Editing a minibinder against an OmpA-like domain-containing protein

The target was an OmpA-like domain-containing protein from Weeksellaceae.

Target sequence, possibly one domain of the protein: MPPLKDQWYNFDNVNFKMGSTNQLEAGSAEQVANLVAILKAYPDAKIKIGGYTDKTGDAAVNKEISQKRADFIKGELAKAGVGAQVVSAEGYGSEFAKVPAEASDEERAADRKMAVRFTK

Starting binder sequence: SVSKKEKKKIAKEFKRYFSQQASGLPEGDEEAAAAFLAAVEKAIKKFLKAQKKQKKKGFSKTQQKFIFIILLQEELQ

The predicted pose of the binder on its target:
Amino acid sequence: MPPLKDQWYNFDNVNFKMGSTNQLEAGSAEQVANLVAILKAYPDAKIKIGGYTDKTGDAAVNKEISQKRADFIKGELAKAGVGAQVVSAEGYGSEFAKVPAEASDEERAADRKMAVRFTK
Amino acid sequence: SVSKKEKKKIAKEFKRYFSQQASGLPEGDEEAAAAFLAAVEKAIKKFLKAQKKQKKKGFSKTQQKFIFIILLQEELQ
């Protein structure tokens, strides 16, 4: 089992405003800036970005929304000068969501995330 | 801000966590396990240096883990 390069690691508290694919919640911009600082400090590091939704709504719509959110984060990293370190950005929609759609919003929040994976 | 004591605690935790990953290697591959553990030791030394040079407050434990993963990956190449 390769220990590191095929593992996904969640971003700290990167959240989009409800229904948005290009507006982040307060505090999320700082988390993106911290990722930029890390990538600038380690210019040989490369990452993949993944986006995930909860189980509510249409699966095809969720995949499209998550893809746009992943693309937005990649775009923000490119604006900051670290775009060459982002190999890909992919939205997975609700495909890997674990919490049922009928659960509370608070419970479903665990499935709404952006994640990073290291690659060569 | 993260104190000097807390920085050492985080480094010990990462050493323990990532050293345990050697048990996930194929059974009987002692050379690979030894090489992995050596990489963890080298990454720990570099991580401690990086912590001393950090001027930015507010890096979370998750973000520090991110830095450690980068350093470990470099040693495994």
């Amino acid at each position: 089992m390769p220990p590191l390069k095929d593992q996904w690691y969640n971003f700290d508290n990167v959240n989009f405003k409800m229904g948005s694919t290009n507006q982040l919640e307060a505090g999320s911009a700082e988390q993106v800036a911290n990722l930029v600082a890390i990538l600038k400090a380690y210019p040989d590091a490369k990452i993949k970005i993944g986006g995930y939704t909860d189980k509510t709504g249409d699966a095809a719509v969720n995949k499209e929304i998550s893809q746009k959110r992943a693309d937005f984060i990649k775009g923000e990293l490119a604006k900051a000068g670290v775009g060459a370190q982002v190999v890909s950005a992919e939205g997975y929609g609700s495909e890997f969501a674990k919490v049922p759609a009928e659960a509370s919003d608070e419970e479903r929040a665990a499935d709404r995330k952006m994640a990073v994976r290291f690659t060569k | 801000s993260v104190s000097k004591k807390e920085k050492k605690k985080i480094a010990k935790e990462f050493k323990r966590y990532f050293s345990q990953q050697a048990s996930g290697l194929p059974e009987g591959d002692e050379e690979a396990a030894a090489a992995f553990l050596a990489a963890v030791e080298k990454a720990i030394k570099k991580f401690l240096k990086a912590q001393k040079k950090q001027k930015k407050k507010g890096f979370s434990k998750t973000q520090q883990k991110f830095i450690f993963i980068i350093l470990l990956q470099e040693e495994l190449q």

All structures and binding outcomes described here came from computation, not from measurement.

1. The starting design served as the first reference, the design a candidate had to beat. The edit F59T replaced a binder loop phenylalanine that rested against target N34. The candidate was predicted to bind more weakly, and F59 was kept. It could not be placed reliably on the target, so its contacts were unknown, but threonine was probably too small to cover the surface that the ring had covered.

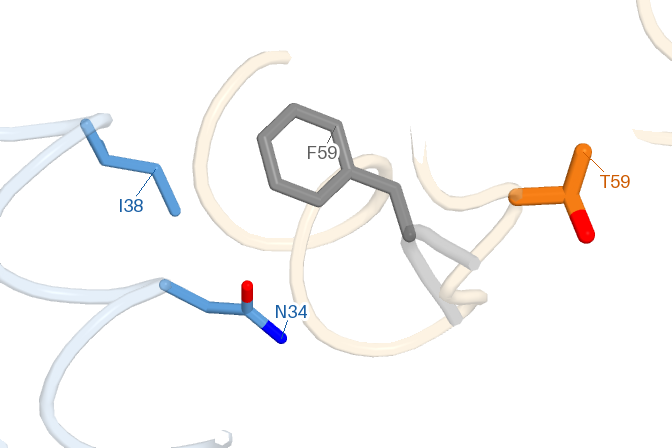
F59T beside target N34 and I38, with the old side chain in gray, the new one in orange and target residues in blue. These views use one predicted model apiece and draw its polar contacts as dashes; some don't hold up in repeat predictions, and the text doesn't count them.

2. In the binder's third helix, T62N changed a threonine that touched target D12 and formed a hydrogen bond with it. Predicted binding was improved, and this candidate became the reference. Asparagine kept both the contact and the hydrogen bond. Its amide may have met the acidic side chain at a better angle, although the contacts alone did not explain the gain.

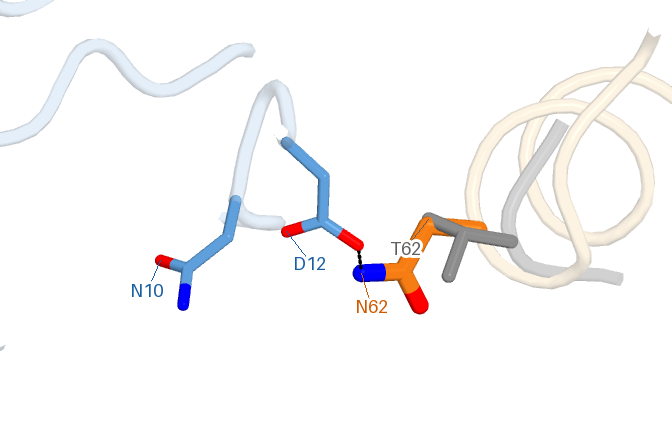
T62N with target N10 and D12.

3. F59Y/K65F altered binder F59, which in the new reference lay against target N34 and I38, and binder K65, which lay against target Y9. The pair was predicted to weaken binding and was set aside. Both new rings kept their predecessors' partners, but binder F66 lost contact with target L35. A disturbance of this neighboring hydrophobic packing was a possible cause, though neither edit was tested alone.

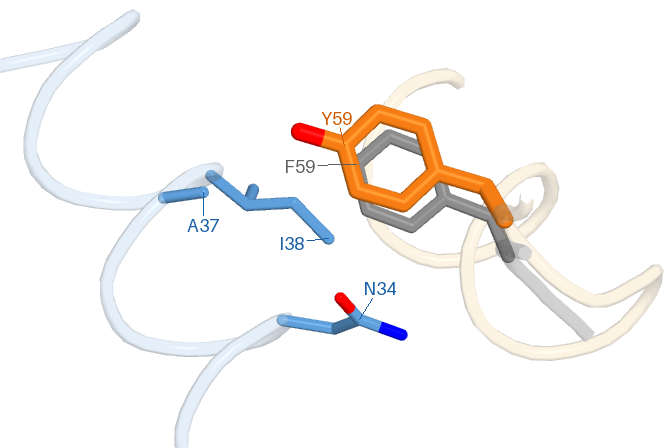
F59Y with target N34, A37 and I38.

4. F66Y added a hydroxyl to a ring on the third helix that sat among target Y9, F11, L35, I38, V116 and F118. This candidate was predicted to bind far worse than the reference, and no dependable bound arrangement emerged. The pocket was largely hydrophobic, so the hydroxyl probably lacked either room or a hydrogen-bonding partner to compensate for leaving water.

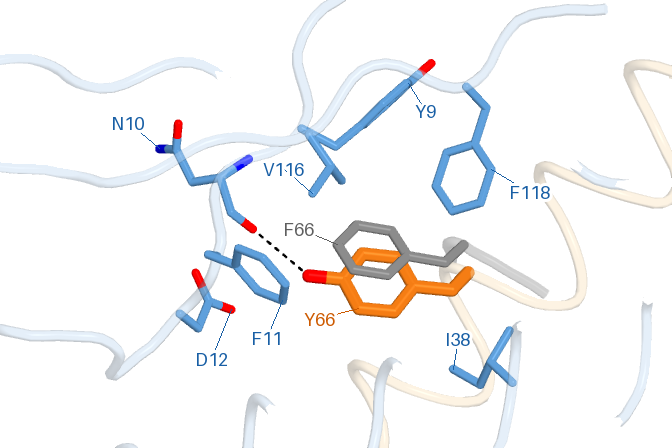
F66Y among target Y9, N10, F11, D12, I38, V116 and F118.

5. F36V/I69L combined an edit in the second helix, where F36 had no lasting target contact, with one in the third, where I69 touched target Y9 and F118. Predicted binding was reduced, and neither edit was kept. Binder V36 reached target M1, and L69 retained the isoleucine's partners. Binder Q63 and Q73 gained contacts, while F66 lost target Y9. Leucine's different branching may have unsettled the packing around that tyrosine, but its effect could not be separated from that of F36V.

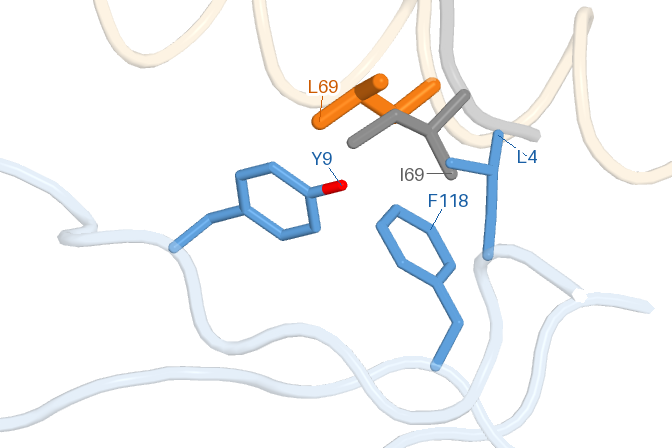
I69L with target L4, Y9 and F118.

6. F18W/Q63T enlarged a first-helix residue that touched target L4 and shortened a third-helix residue that hydrogen-bonded to target Q31 and N34. Together the edits were expected to hurt, so the reference stood. Binder W18 still touched L4. Binder T63 exchanged the glutamine's interactions for a hydrogen bond to target D12 and contact with target I38, which binder F59 no longer reached. The shorter side chain's withdrawal from Q31 and N34 may have contributed, as may the bulkier ring.

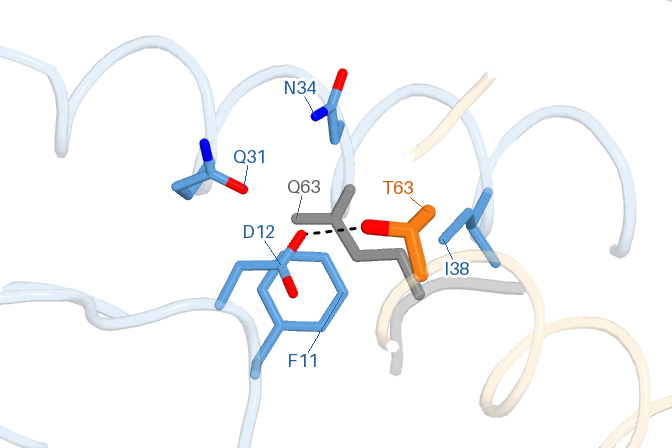
Q63T with target F11, D12, Q31, N34 and I38.

7. Binder F18 and L72 both leaned on target L4, and F18L/L72F swapped their side chains. The candidate was predicted to bind much more weakly and was dropped. Neither new residue held a consistent contact, the binder shifted on the target, and binder K65 lost target Y9. Since the composition was unchanged, the fit around L4 appeared to depend on where each hydrophobic shape sat.

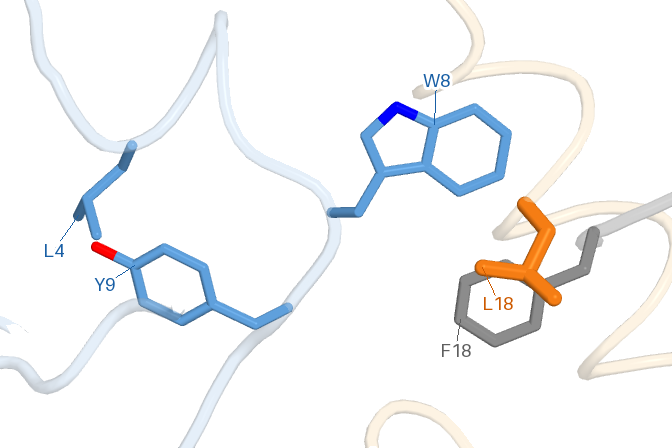
F18L with target L4, W8 and Y9.

8. L71F/Q73N changed the end of the third helix. Binder L71 touched target Y42, while Q73 touched target L4 and K120 and hydrogen-bonded to the latter's backbone. This candidate was predicted to bind worse, leaving the reference in place. Binder F71 stayed on Y42 and Q63 gained target F11, but N73 only grazed target L4, K5 and F118. Asparagine was plausibly too short to reach the backbone, although a cost from L71F could not be excluded.

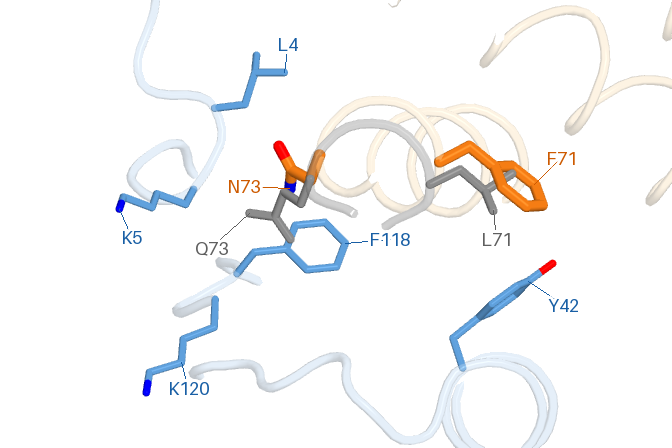
Q73N and L71F with target L4, K5, Y42, F118 and K120.

9. F18W/F59S edited the binder ring on target L4 and the loop ring on target N34 and I38. Predicted binding was greatly reduced, and both edits were discarded. Binder W18 touched target Y9 as well as L4, but S59 made no persistent contact. Despite some new packing elsewhere, binder Q63 lost its hydrogen bond to target Q31, and binder N62 and F66 lost packing against target D12 and Y9, respectively. Removal of the loop ring was a likely contributor, given the result for F59T alone.

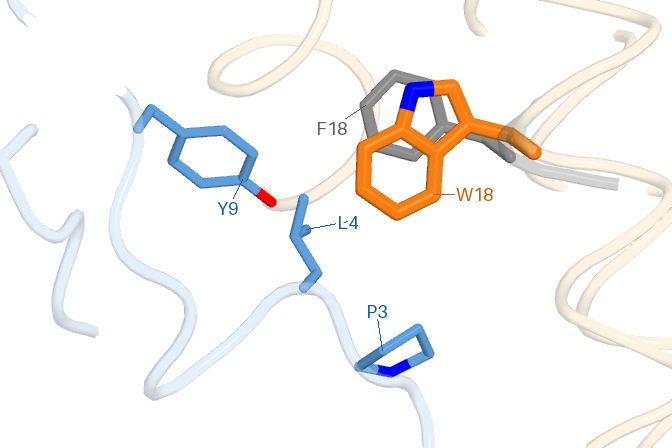
F18W with target P3, L4 and Y9.

10. F36Y/N62S added a hydroxyl to binder F36, which lacked a regular target partner, and shortened binder N62, which hydrogen-bonded to target D12. The candidate was predicted to bind more tightly and became the reference, carrying both edits forward. Binder Y36 now lay against target P3, while S62 preserved the contact and hydrogen bond with D12. Aromatic rings often stack well on proline, which offered one explanation, but the gain belonged to the pair.

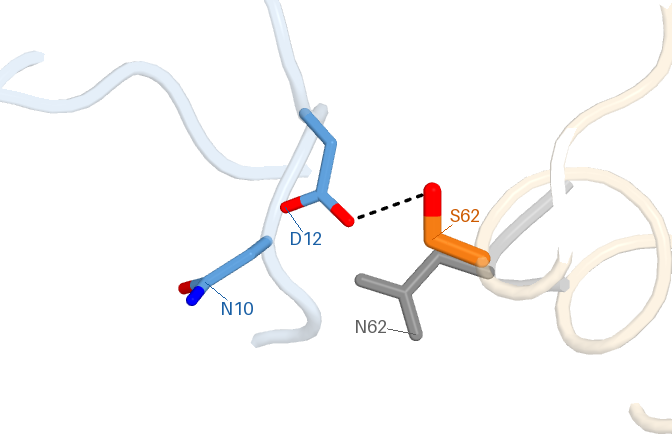
N62S with target N10 and D12.

11. F59N/Q63S placed small polar residues where binder F59 had covered target N34 and I38 and binder Q63 had hydrogen-bonded to target Q31 and N34. These edits were predicted to weaken binding and were not retained. Binder N59 found no stable partner, and S63 merely brushed N34 and I38. New hydrogen bonds, from binder S60 to target Q31 and from binder S62 to the backbone of target N10, apparently could not make up for the lost coverage of the target helix.

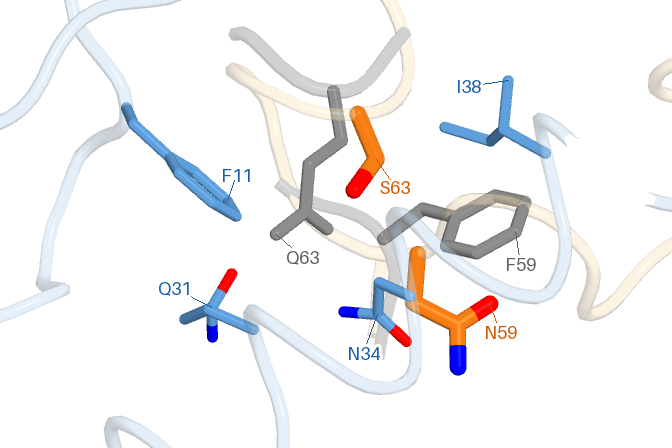
Q63S and F59N with target F11, Q31, N34 and I38.

12. Q73M replaced a binder glutamine that, in this reference, touched target L4 and hydrogen-bonded to the backbone of target F118. Predicted binding was essentially unchanged, so Q73 stayed. Methionine lay against target L4, K5, F118 and K120. Elsewhere, binder F66 and L76 gained contacts while Q21 lost target P3. Broader packing seemed roughly to balance the missing hydrogen bond.

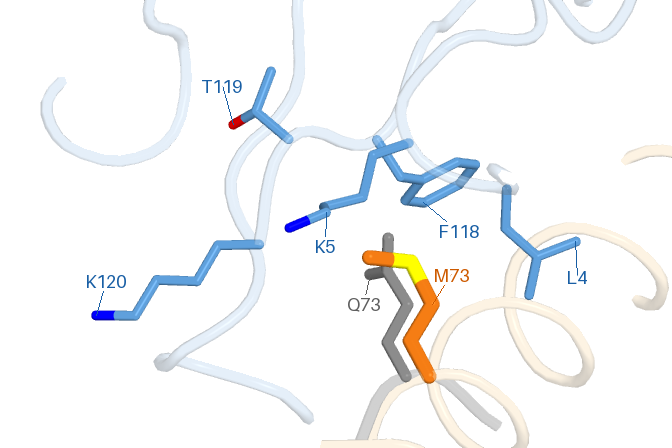
Q73M with target L4, K5, F118, T119 and K120.

13. F66H/L76I changed the binder ring in the target's hydrophobic pocket and a leucine near the binder's C terminus that only skimmed target L4. The pair was expected to hurt badly and was rejected. No trustworthy placement was obtained from which to read contacts. Histidine is smaller and more polar than phenylalanine, and the earlier F66Y result suggested that polarity in this pocket was the likelier problem, although L76I was never tested separately.

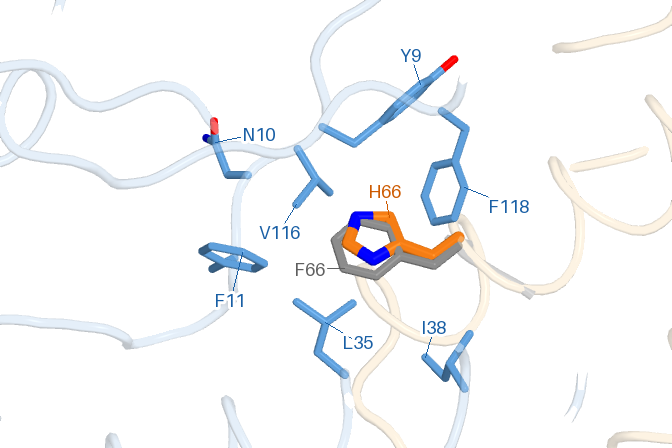
F66H among target Y9, N10, F11, L35, I38, V116 and F118.

14. In S62F/I67L, a large ring replaced the binder serine bonded to target D12, and leucine replaced the isoleucine resting on target I38 and Y42. The candidate was predicted to bind far more weakly, and the reference was retained. Its position on the target was uncertain. Phenylalanine may have crowded the charged D12 while offering it no hydrogen bond, and altered branching at binder position 67 may also have spoiled the fit.

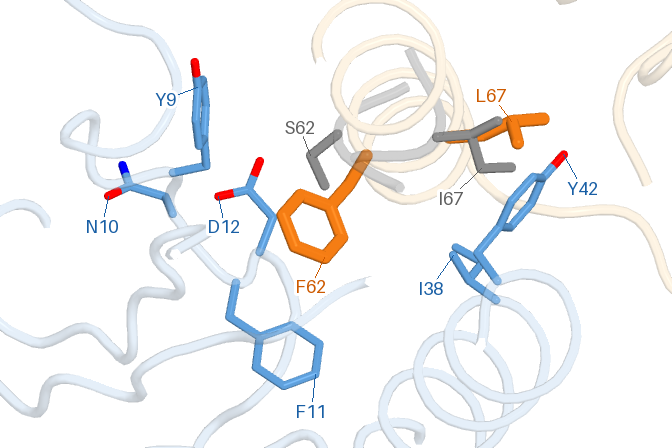
S62F and I67L with target Y9, N10, F11, D12, I38 and Y42.

15. P26L/F59H edited two binder loops, where P26 made glancing contact with target M1 and F59 covered target N34 and I38. Predicted binding was sharply reduced, so neither edit went forward. The complex was too uncertain for its contacts to be interpreted. Histidine may have been too polar to stand in for phenylalanine, and removing proline may have loosened the other loop.

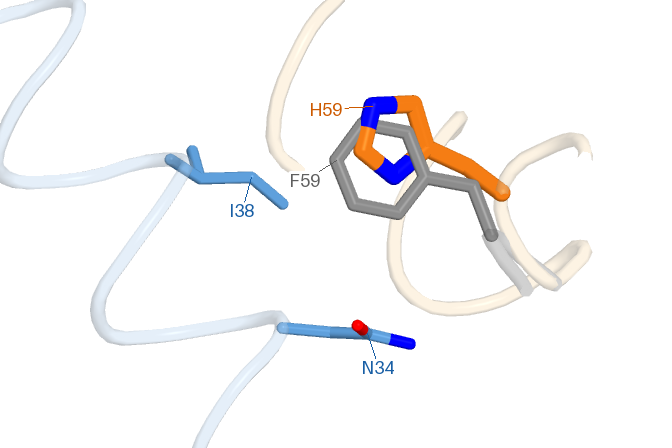
F59H near target N34 and I38, with the candidate laid onto the reference's pose.

16. F59Y/Q73M added a hydroxyl to the binder ring on target N34 and I38 and again replaced the glutamine bonded to the backbone of target F118. This combination was predicted to bind worse and was not adopted. Binder Y59 kept the ring's partners, and M73 touched target L4, K5 and F118. Among other rearrangements, binder S62 lost packing against target D12 and F66 lost target Y9. Because Q73M alone had been about neutral, the hydroxyl at position 59 was the probable cause.

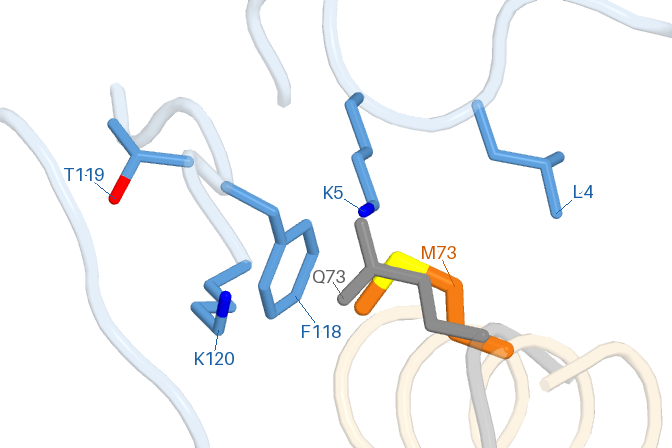
Q73M with target L4, K5, F118, T119 and K120.

17. V2L/Q63L changed binder V2, which had no sustained target contact, and binder Q63, which hydrogen-bonded to target Q31 and N34. The edits were predicted to strengthen binding, and both entered the new reference. Binder L2 still had no regular partner, whereas L63 nestled among target F11, Q31, N34, L35 and I38. Nearby, binder S60 gained a hydrogen bond to Q31, S62 lost its bond to target D12, and F66 traded target I38 for N10. Leucine at position 63 probably extended the hydrophobic center of the interface, though a contribution from V2L was not ruled out.

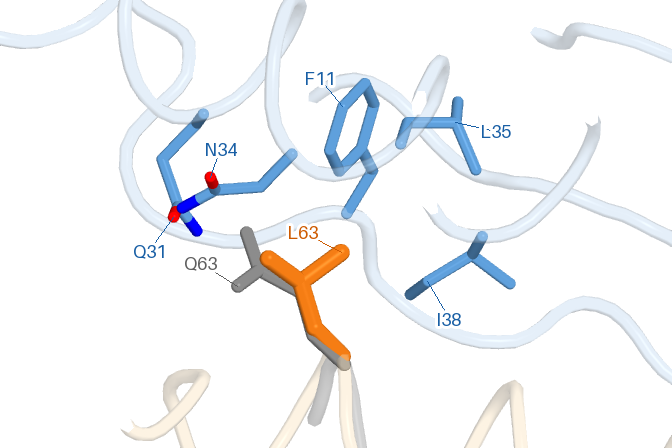
Q63L with target F11, Q31, N34, L35 and I38.

Candidate 17 was the best design overall. It differed from the start by V2L/F36Y/T62S/Q63L and was predicted to bind far more tightly, with a confidently modelled interface.

Final binder sequence: SLSKKEKKKIAKEFKRYFSQQASGLPEGDEEAAAAYLAAVEKAIKKFLKAQKKQKKKGFSKSLQKFIFIILLQEELQ

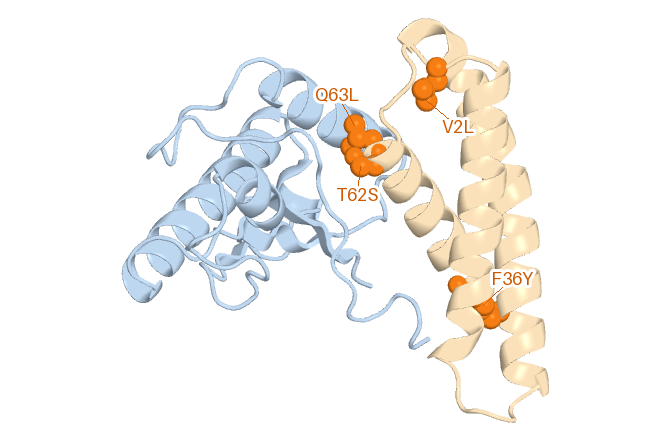
The final complex, with the target in pale blue, the binder in pale orange and side chains that differ from the start as orange spheres.

The predictions favored a hydrophobic third helix on the binder, centered on F66 in the pocket lined by target Y9, F11, L35, V116 and F118. Beside it, leucine at binder position 63 was part of an improvement, whereas candidates with threonine or serine there fared worse. Binder I67, I69, I70 and L71 continued the aliphatic surface across target Y9, I38, Y42, A45 and F118. In the preceding binder loop, phenylalanine at position 59 covered target N34 and I38, and every candidate that replaced it was predicted to bind worse.

At the edges, the predictions favored a small polar residue at binder position 62 facing target D12, binder F18 and L72 around target L4, and binder Y36 on target P3, although much of this evidence came from paired edits. Binder position 73 accepted glutamine or methionine. The changes to avoid were polar rings at positions 59 and 66, small side chains at 59 and, less certainly, a bulky ring at 62 or a shortened side chain at 73.